Target, a class A beta-lactamase catalytic domain-containing protein from the Terrabacteria group: MSRDSLWQQLEDTLRTKIDAFNGVAGVSVKSFNSGNSISINGDEIFPTASTIKIHILAKLFHLEEQGEIDLSKRIRFTRDKYGSGSGIIHFLENDPEFTILDVAILMMLASDNTATNTCIDIAGIEDINDLIRDMGLSETKLRRKMMDPDAINRGDENISTPNELVLMMDHLHNEKPSPRVASQVLRIMSKPKSAYLNKAIGPELTVANKPGGMDKVRGDTGIIYLPNTPYAVSIMSKFSMVNSLSQEGFIIDLAQTVHAYMSTIEDTNEYGLGLPKTLPL

Starting minibinder, 70 residues: MSKKEKYLDKKYKLRRKMQKLMDQVDKMFEEMEENGGETPKEELKEFLRLIKKYKKVYDELEELEEEFEK

Modelled complex:
Amino acid sequence: MSRDSLWQQLEDTLRTKIDAFNGVAGVSVKSFNSGNSISINGDEIFPTASTIKIHILAKLFHLEEQGEIDLSKRIRFTRDKYGSGSGIIHFLENDPEFTILDVAILMMLASDNTATNTCIDIAGIEDINDLIRDMGLSETKLRRKMMDPDAINRGDENISTPNELVLMMDHLHNEKPSPRVASQVLRIMSKPKSAYLNKAIGPELTVANKPGGMDKVRGDTGIIYLPNTPYAVSIMSKFSMVNSLSQEGFIIDLAQTVHAYMSTIEDTNEYGLGLPKTLPL
Amino acid sequence: MSKKEKYLDKKYKLRRKMQKLMDQVDKMFEEMEENGGETPKEELKEFLRLIKKYKKVYDELEELEEEFEK
Repeated sequence: MSRDSLWQQLEDTLRTKIDAFNGVAGVSVKSFNSGNSISINGDEIFPTASTIKIHILAKLFHLEEQGEIDLSKRIRFTRDKYGSGSGIIHFLENDPEFTILDVAILMMLASDNTATNTCIDIAGIEDINDLIRDMGLSETKLRRKMMDPDAINRGDENISTPNELVLMMDHLHNEKPSPRVASQVLRIMSKPKSAYLNKAIGPELTVANKPGGMDKVRGDTGIIYLPNTPYAVSIMSKFSMVNSLSQEGFIIDLAQTVHAYMSTIEDTNEYGLGLPKTLPL
Repeated sequence: MSKKEKYLDKKYKLRRKMQKLMDQVDKMFEEMEENGGETPKEELKEFLRLIKKYKKVYDELEELEEEFEK
């Protein structure tokens, strides 16, 4: 296919950038329409940080579809449920109350750790991992709650690979595990935010993504909705020998590089001639 | 500008506003971590103001999308 040279150039460019990174990084890219893909360290295991929240969210909607939970049920947050780190719930007074759906939205949009640990309690770690395994994600595991230093010290870490995060995006794009679960997960992931993919792509396109960050670990994973060339990307990094700002800049640069090539494919015919300009959806 | 072009221009502006609001929220969380987790009441009020503004813009975007589909 005439586009194979462009895909090879993209892969070579990404490999050069990854090799130059002071740490370990991986990238996986898949064009949904053509099936073209790139995998660089795509089977390398990375901590997911907050990116695992995608799978937690999928399980919540899965349970709701099965009639096992009611997302309109309200949860009262008392001091014994409060987590630390990211989020806002632990700052609220008077034992705030939210629907389970709004707790899940706080988990995704604000990366709220109190909300996340509540969602884990509702869905159950074992049952979340059963869904992950049933979806063919053999290297993706939820092993601990958020902000659990004892689990971290034991090596009970939340992990995945760039390829499996893109496979999860591919599942959602293809209405797996069901049309309702997939559409609800993607709807919440698509809410406007200022993560690495959002900064790289800009606000004009819909981006369904979930970033993750911990000390020396940063990444972002999602779907970018070019009108005719939607694609999935996962960028993961670990063992960073540079500060967090430089690590973020590296991720944004990789994402911008991928998007430049995908945008060129969107704007050209199969022979590489520029198409008449079309408006994004 | 065509009807579709005017729609997309407005949609882009609303989405950019929402992204900027979330960037402000992210900066507030960064500042809260630097202060050892203490949150003055004024910072909590500002956070809630930003979230309310985000919701207002989100509702405007939904209304815009519904009007375009008519």

The binder's two helices cover a site made largely of loops. Helix 1 runs from target L279 and P280, past P203–L205 and P192–S194, to G87 and F91. Helix 2 meets target I88, F91, L109 and P192.

Structures are modelled, and whether an edit strengthens, weakens or maintains binding is calculated, not measured. Each mutant carries edits to the binder and is compared with the parent sequence, the best design so far.

What do K11→F and Q19→V, both in helix 1, do?

Prediction: The mutant ranks lower. Binder Q19 lay against target S194, while K11 had no lasting partner. Both become hydrophobic, but the mutant cannot be placed reliably, so contacts offer no explanation.

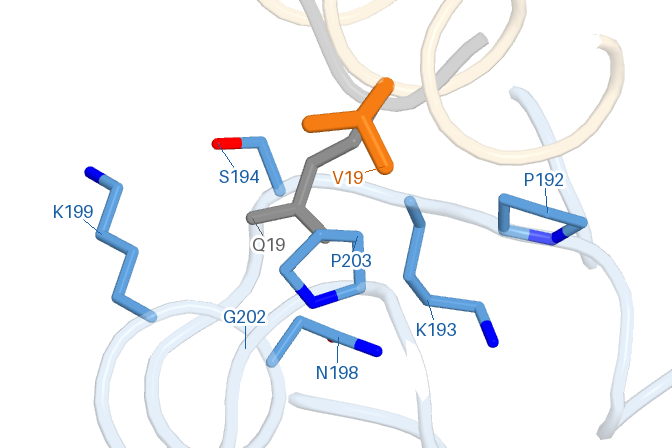
Q19→V near target S194 and P203, with the old side chain gray, the new one orange and target residues blue. Here and below, any dashes link polar atoms that lie close in one sampled model; some don't hold up in repeat predictions, and the text doesn't count them.

How does helix 1 respond to K11→M with M22→Y?

Prediction: Predicted affinity is lower. Binder position 11 still finds no partner. Y22 keeps methionine's contact with target K193 but trades L109 for S194. A flexible, nonpolar chain may suit this spot better than a rigid ring, though neither edit is isolated.

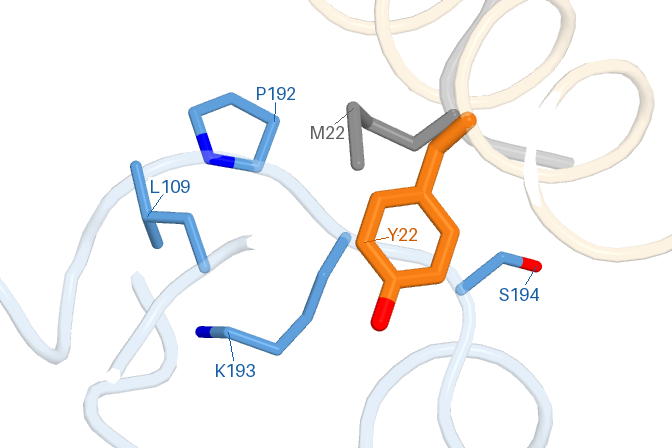
M22→Y beside target L109, K193 and S194.

What if K11→M is paired with Y54→L in helix 2?

Prediction: The mutant ranks far lower, and its placement is uncertain. Binder Y54 rested against target L109 and hydrogen-bonded to the P192 backbone. Leucine has no hydroxyl to make that bond, a plausible cost, although K11→M may contribute.

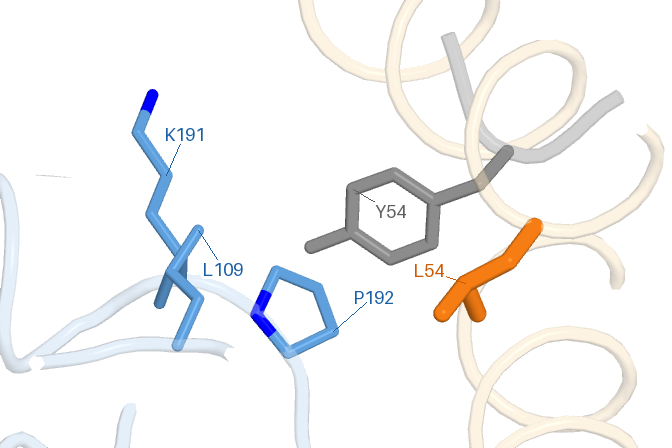
Y54→L near target L109, K191 and P192.

How do L44→V and I51→F in helix 2 fare?

Prediction: The modelled interface improves, and both edits are carried forward. Binder V44 retains leucine's contact with target F91. Where I51 made no consistent contact, F51 reaches target I88, L106 and A110. The larger ring probably fills hydrophobic space, though the gain belongs to the pair.

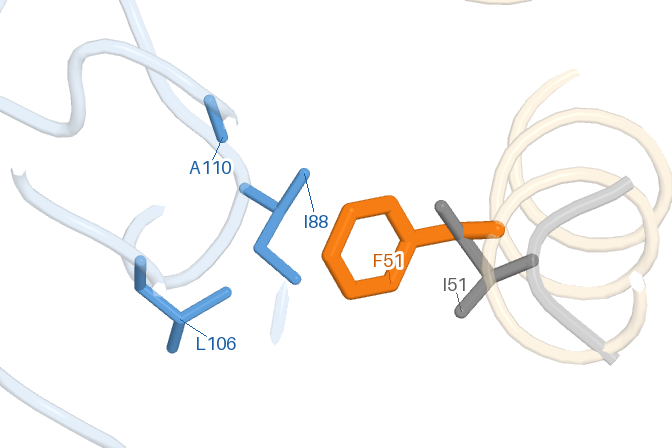
I51→F with target I88, L106 and A110.

What follows from F47→L alone, in helix 2?

Prediction: This edit is computed to be favorable and joins the parent sequence. Binder L47 touches target I88 and F91, as phenylalanine did, and neighboring L48 now reaches I88. A few contacts fade elsewhere, including those with target L281. The smaller side chain may let the helix settle more comfortably.

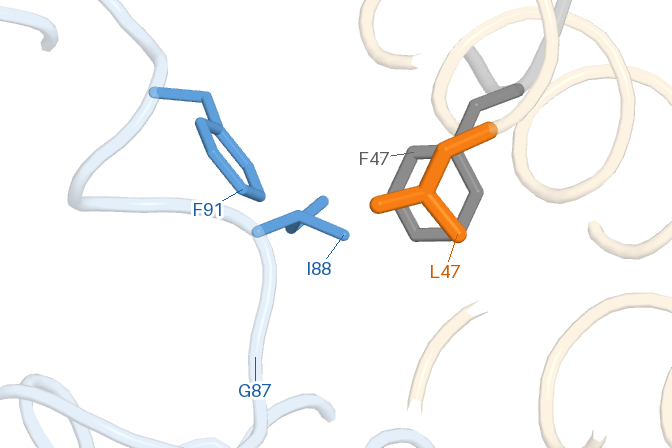
F47→L beside target G87, I88 and F91.

What happens with Y12→W and R15→W in helix 1?

Prediction: The modelled interface deteriorates sharply. Binder R15 hydrogen-bonded to the backbone of target S190, P203 and L205. W15 loses those bonds, lying instead against target N198, K199, G202 and P203. W12 adds a hydrogen bond to target E204, but the binder shifts and its D23 loses the bond to target S194. Arginine's several hydrogen-bond donors are probably hard to replace.

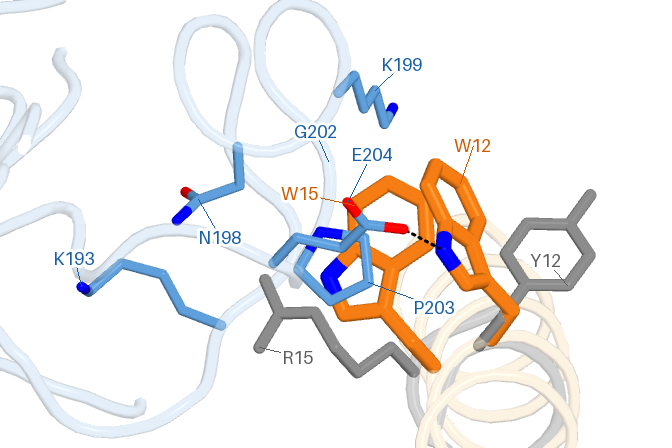
R15→W and Y12→W near target N198, K199, P203 and E204, with the old binder overlaid on the new pose.

Where do Y12→H and D23→N leave helix 1?

Prediction: Predicted affinity is essentially unchanged, so the parent sequence stays. Binder H12 keeps contact with target E204 but loses P203. N23 hydrogen-bonds to target S194 just as aspartate did, suggesting that the charge is dispensable.

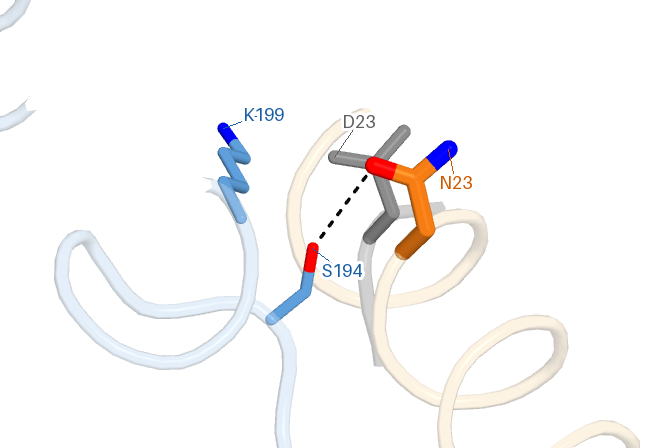
D23→N near target S194 and K199.

What is the effect of M18→Y and Q19→M, neighbors in helix 1?

Prediction: Predicted affinity is much lower. Binder Y18 adds target K193 to its P192 contact, and M19 extends from S194 to N198 and P203. However, binder R15 loses its hold on target S190 and P192, and binder M22 leaves K193. The new contacts may come at the expense of better ones nearby.

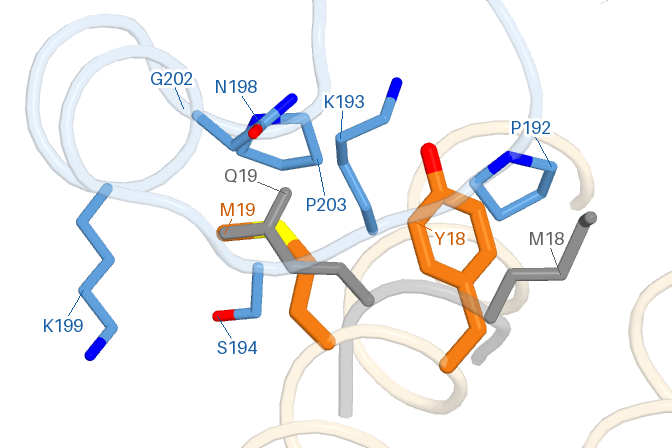
Q19→M and M18→Y along target P192–S194, N198 and P203.

What does the charge reversal E65→K in helix 2 do?

Prediction: The mutant ranks about level and is not kept. Binder E65 only grazed target K191, and K65 has no regular partner. Nearby contacts rearrange, but this position seems too peripheral for its charge to matter much.

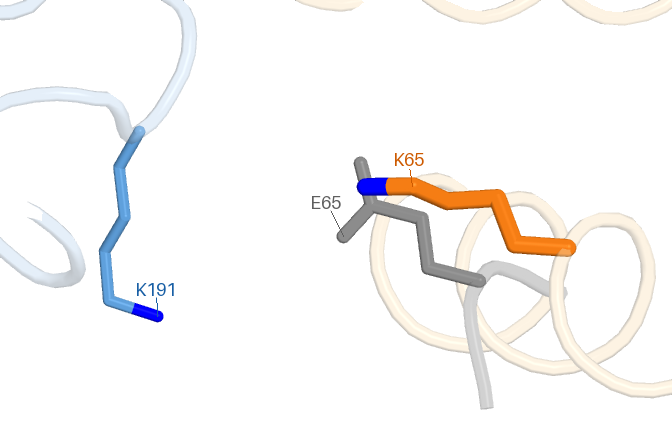
E65→K near target K191.

How does the helix 1 pair L8→Y and Q19→D compare?

Prediction: It is computed to be strongly unfavorable. Binder L8 lay against target L279 and P280, contacts that Y8 does not maintain. The shorter D19 merely brushes target P192–S194, and binder R15 loses its bond to the target L205 backbone. Either edit could be responsible.

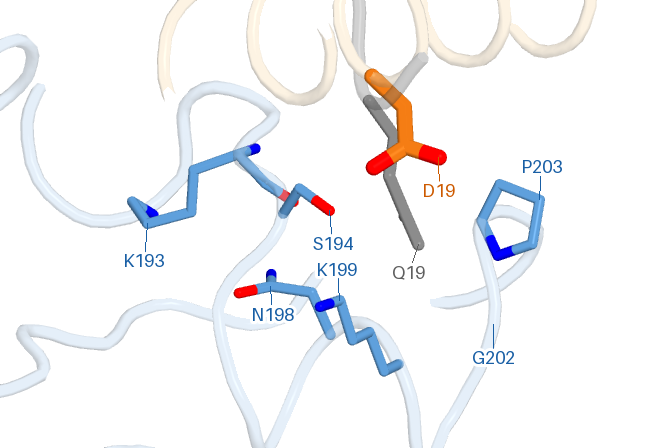
Q19→D near target K193, S194 and N198.

What comes of R16→Q in helix 1 with E62→T in helix 2?

Prediction: The modelled interface deteriorates. Binder Q16 still meets target P203, as arginine did. Binder E62 formed salt bridges with target R187 and K191, whereas neutral T62 manages only a hydrogen bond to K191. Lost charge pairing is the likelier cause.

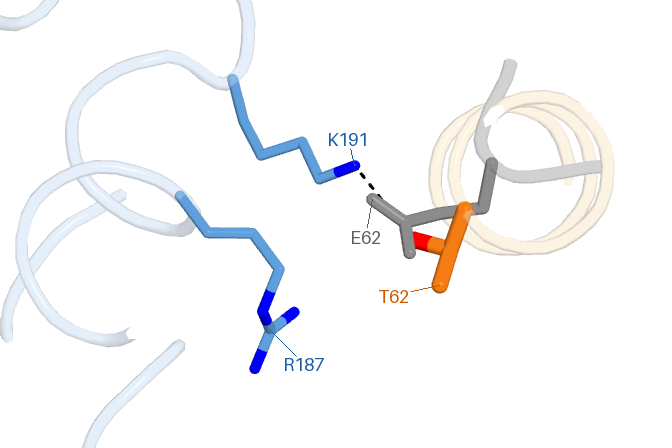
E62→T facing target R187 and K191.

What about F29→M in helix 1 with Y58→D in helix 2?

Prediction: Predicted affinity is higher, and the mutant becomes the parent sequence. Binder M29 keeps the contact with target G87 and adds A110. Y58 leaned on target L109 and K191, while D58 forms a salt bridge with K191. Binder M22 now reaches L109, and an unfavorable approach between binder E30 and target E248 disappears. Flexibility and charge pairing may both help.

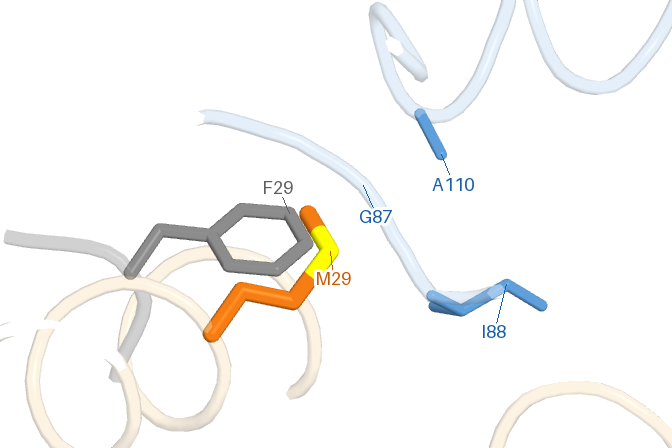
F29→M beside target G87, I88 and A110.

Do R16→K and D23→E in helix 1 change the ranking?

Prediction: It holds roughly steady, and neither edit is retained. Binder K16 stays against target P203 without arginine's salt bridge to E204. E23 touches target S194 but no longer hydrogen-bonds to it. Neither bond appears essential here.

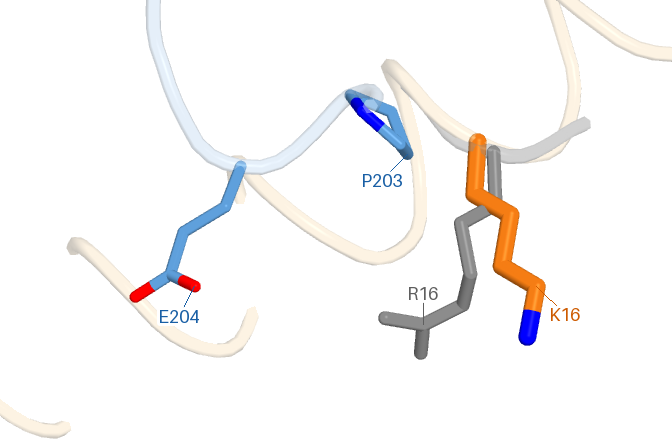
R16→K near target P203 and E204.

How do Y12→F and E33→A in helix 1 turn out?

Prediction: The modelled interface is about as good, and the parent sequence stands. Binder F12 meets target E204 as tyrosine did, so the hydroxyl seems unnecessary. A33 gives up glutamate's contact with target G85 and its bond to the S86 backbone, at little apparent cost.

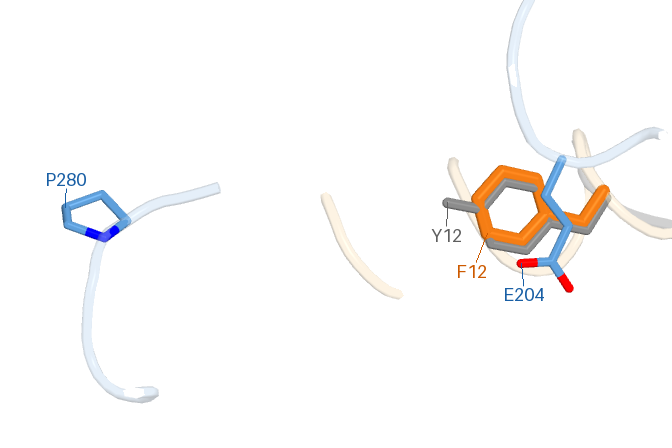
Y12→F near target E204 and P280.

The best design overall carries F29→M, L44→V, F47→L, I51→F and Y58→D. It ranks far higher than the start, with a confidently modelled interface.

Its sequence: MSKKEKYLDKKYKLRRKMQKLMDQVDKMMEEMEENGGETPKEEVKELLRLFKKYKKVDDELEELEEEFEK

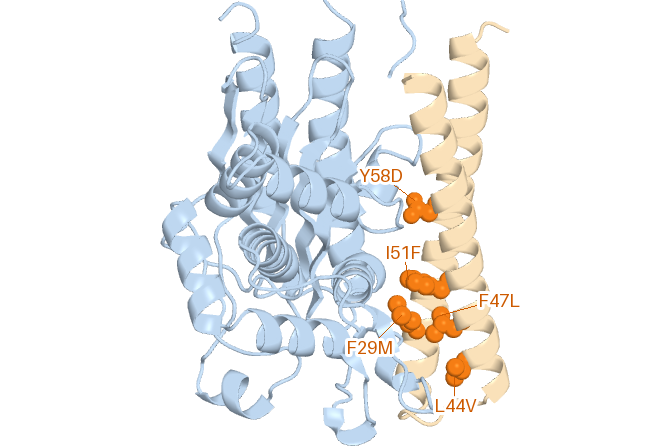
The final complex, with the target pale blue, the binder pale orange and side chains changed from the start shown as orange spheres.

What does this target want from a binder? The predictions favor hydrophobic cover around target I88, F91 and A110, with methionine at binder position 29, valine at 44 and leucine rather than phenylalanine at 47. Phenylalanine at 51 also arrived with a gain, although its contacts are not evident in the final model.

They also favor hydrogen-bond donors facing the target's loop backbone, binder R15 toward P203 and L205 and binder Y54 toward P192. Acidic side chains at binder 58 and 62 appear to suit the basic patch around target K191.

Binder L8, M18, Q19 and M22 are best left alone, as is K11 despite its lack of contacts. Every mutant altering them ranked lower, though always with two edits at once. There is more freedom at binder 12 (histidine or phenylalanine), 16 (lysine), 23 (asparagine or glutamate), 33 (alanine) and 65 (lysine). Above all, the predictions argue against crowding target P192–S194 with new aromatic rings or trading backbone hydrogen bonds for hydrophobic contact.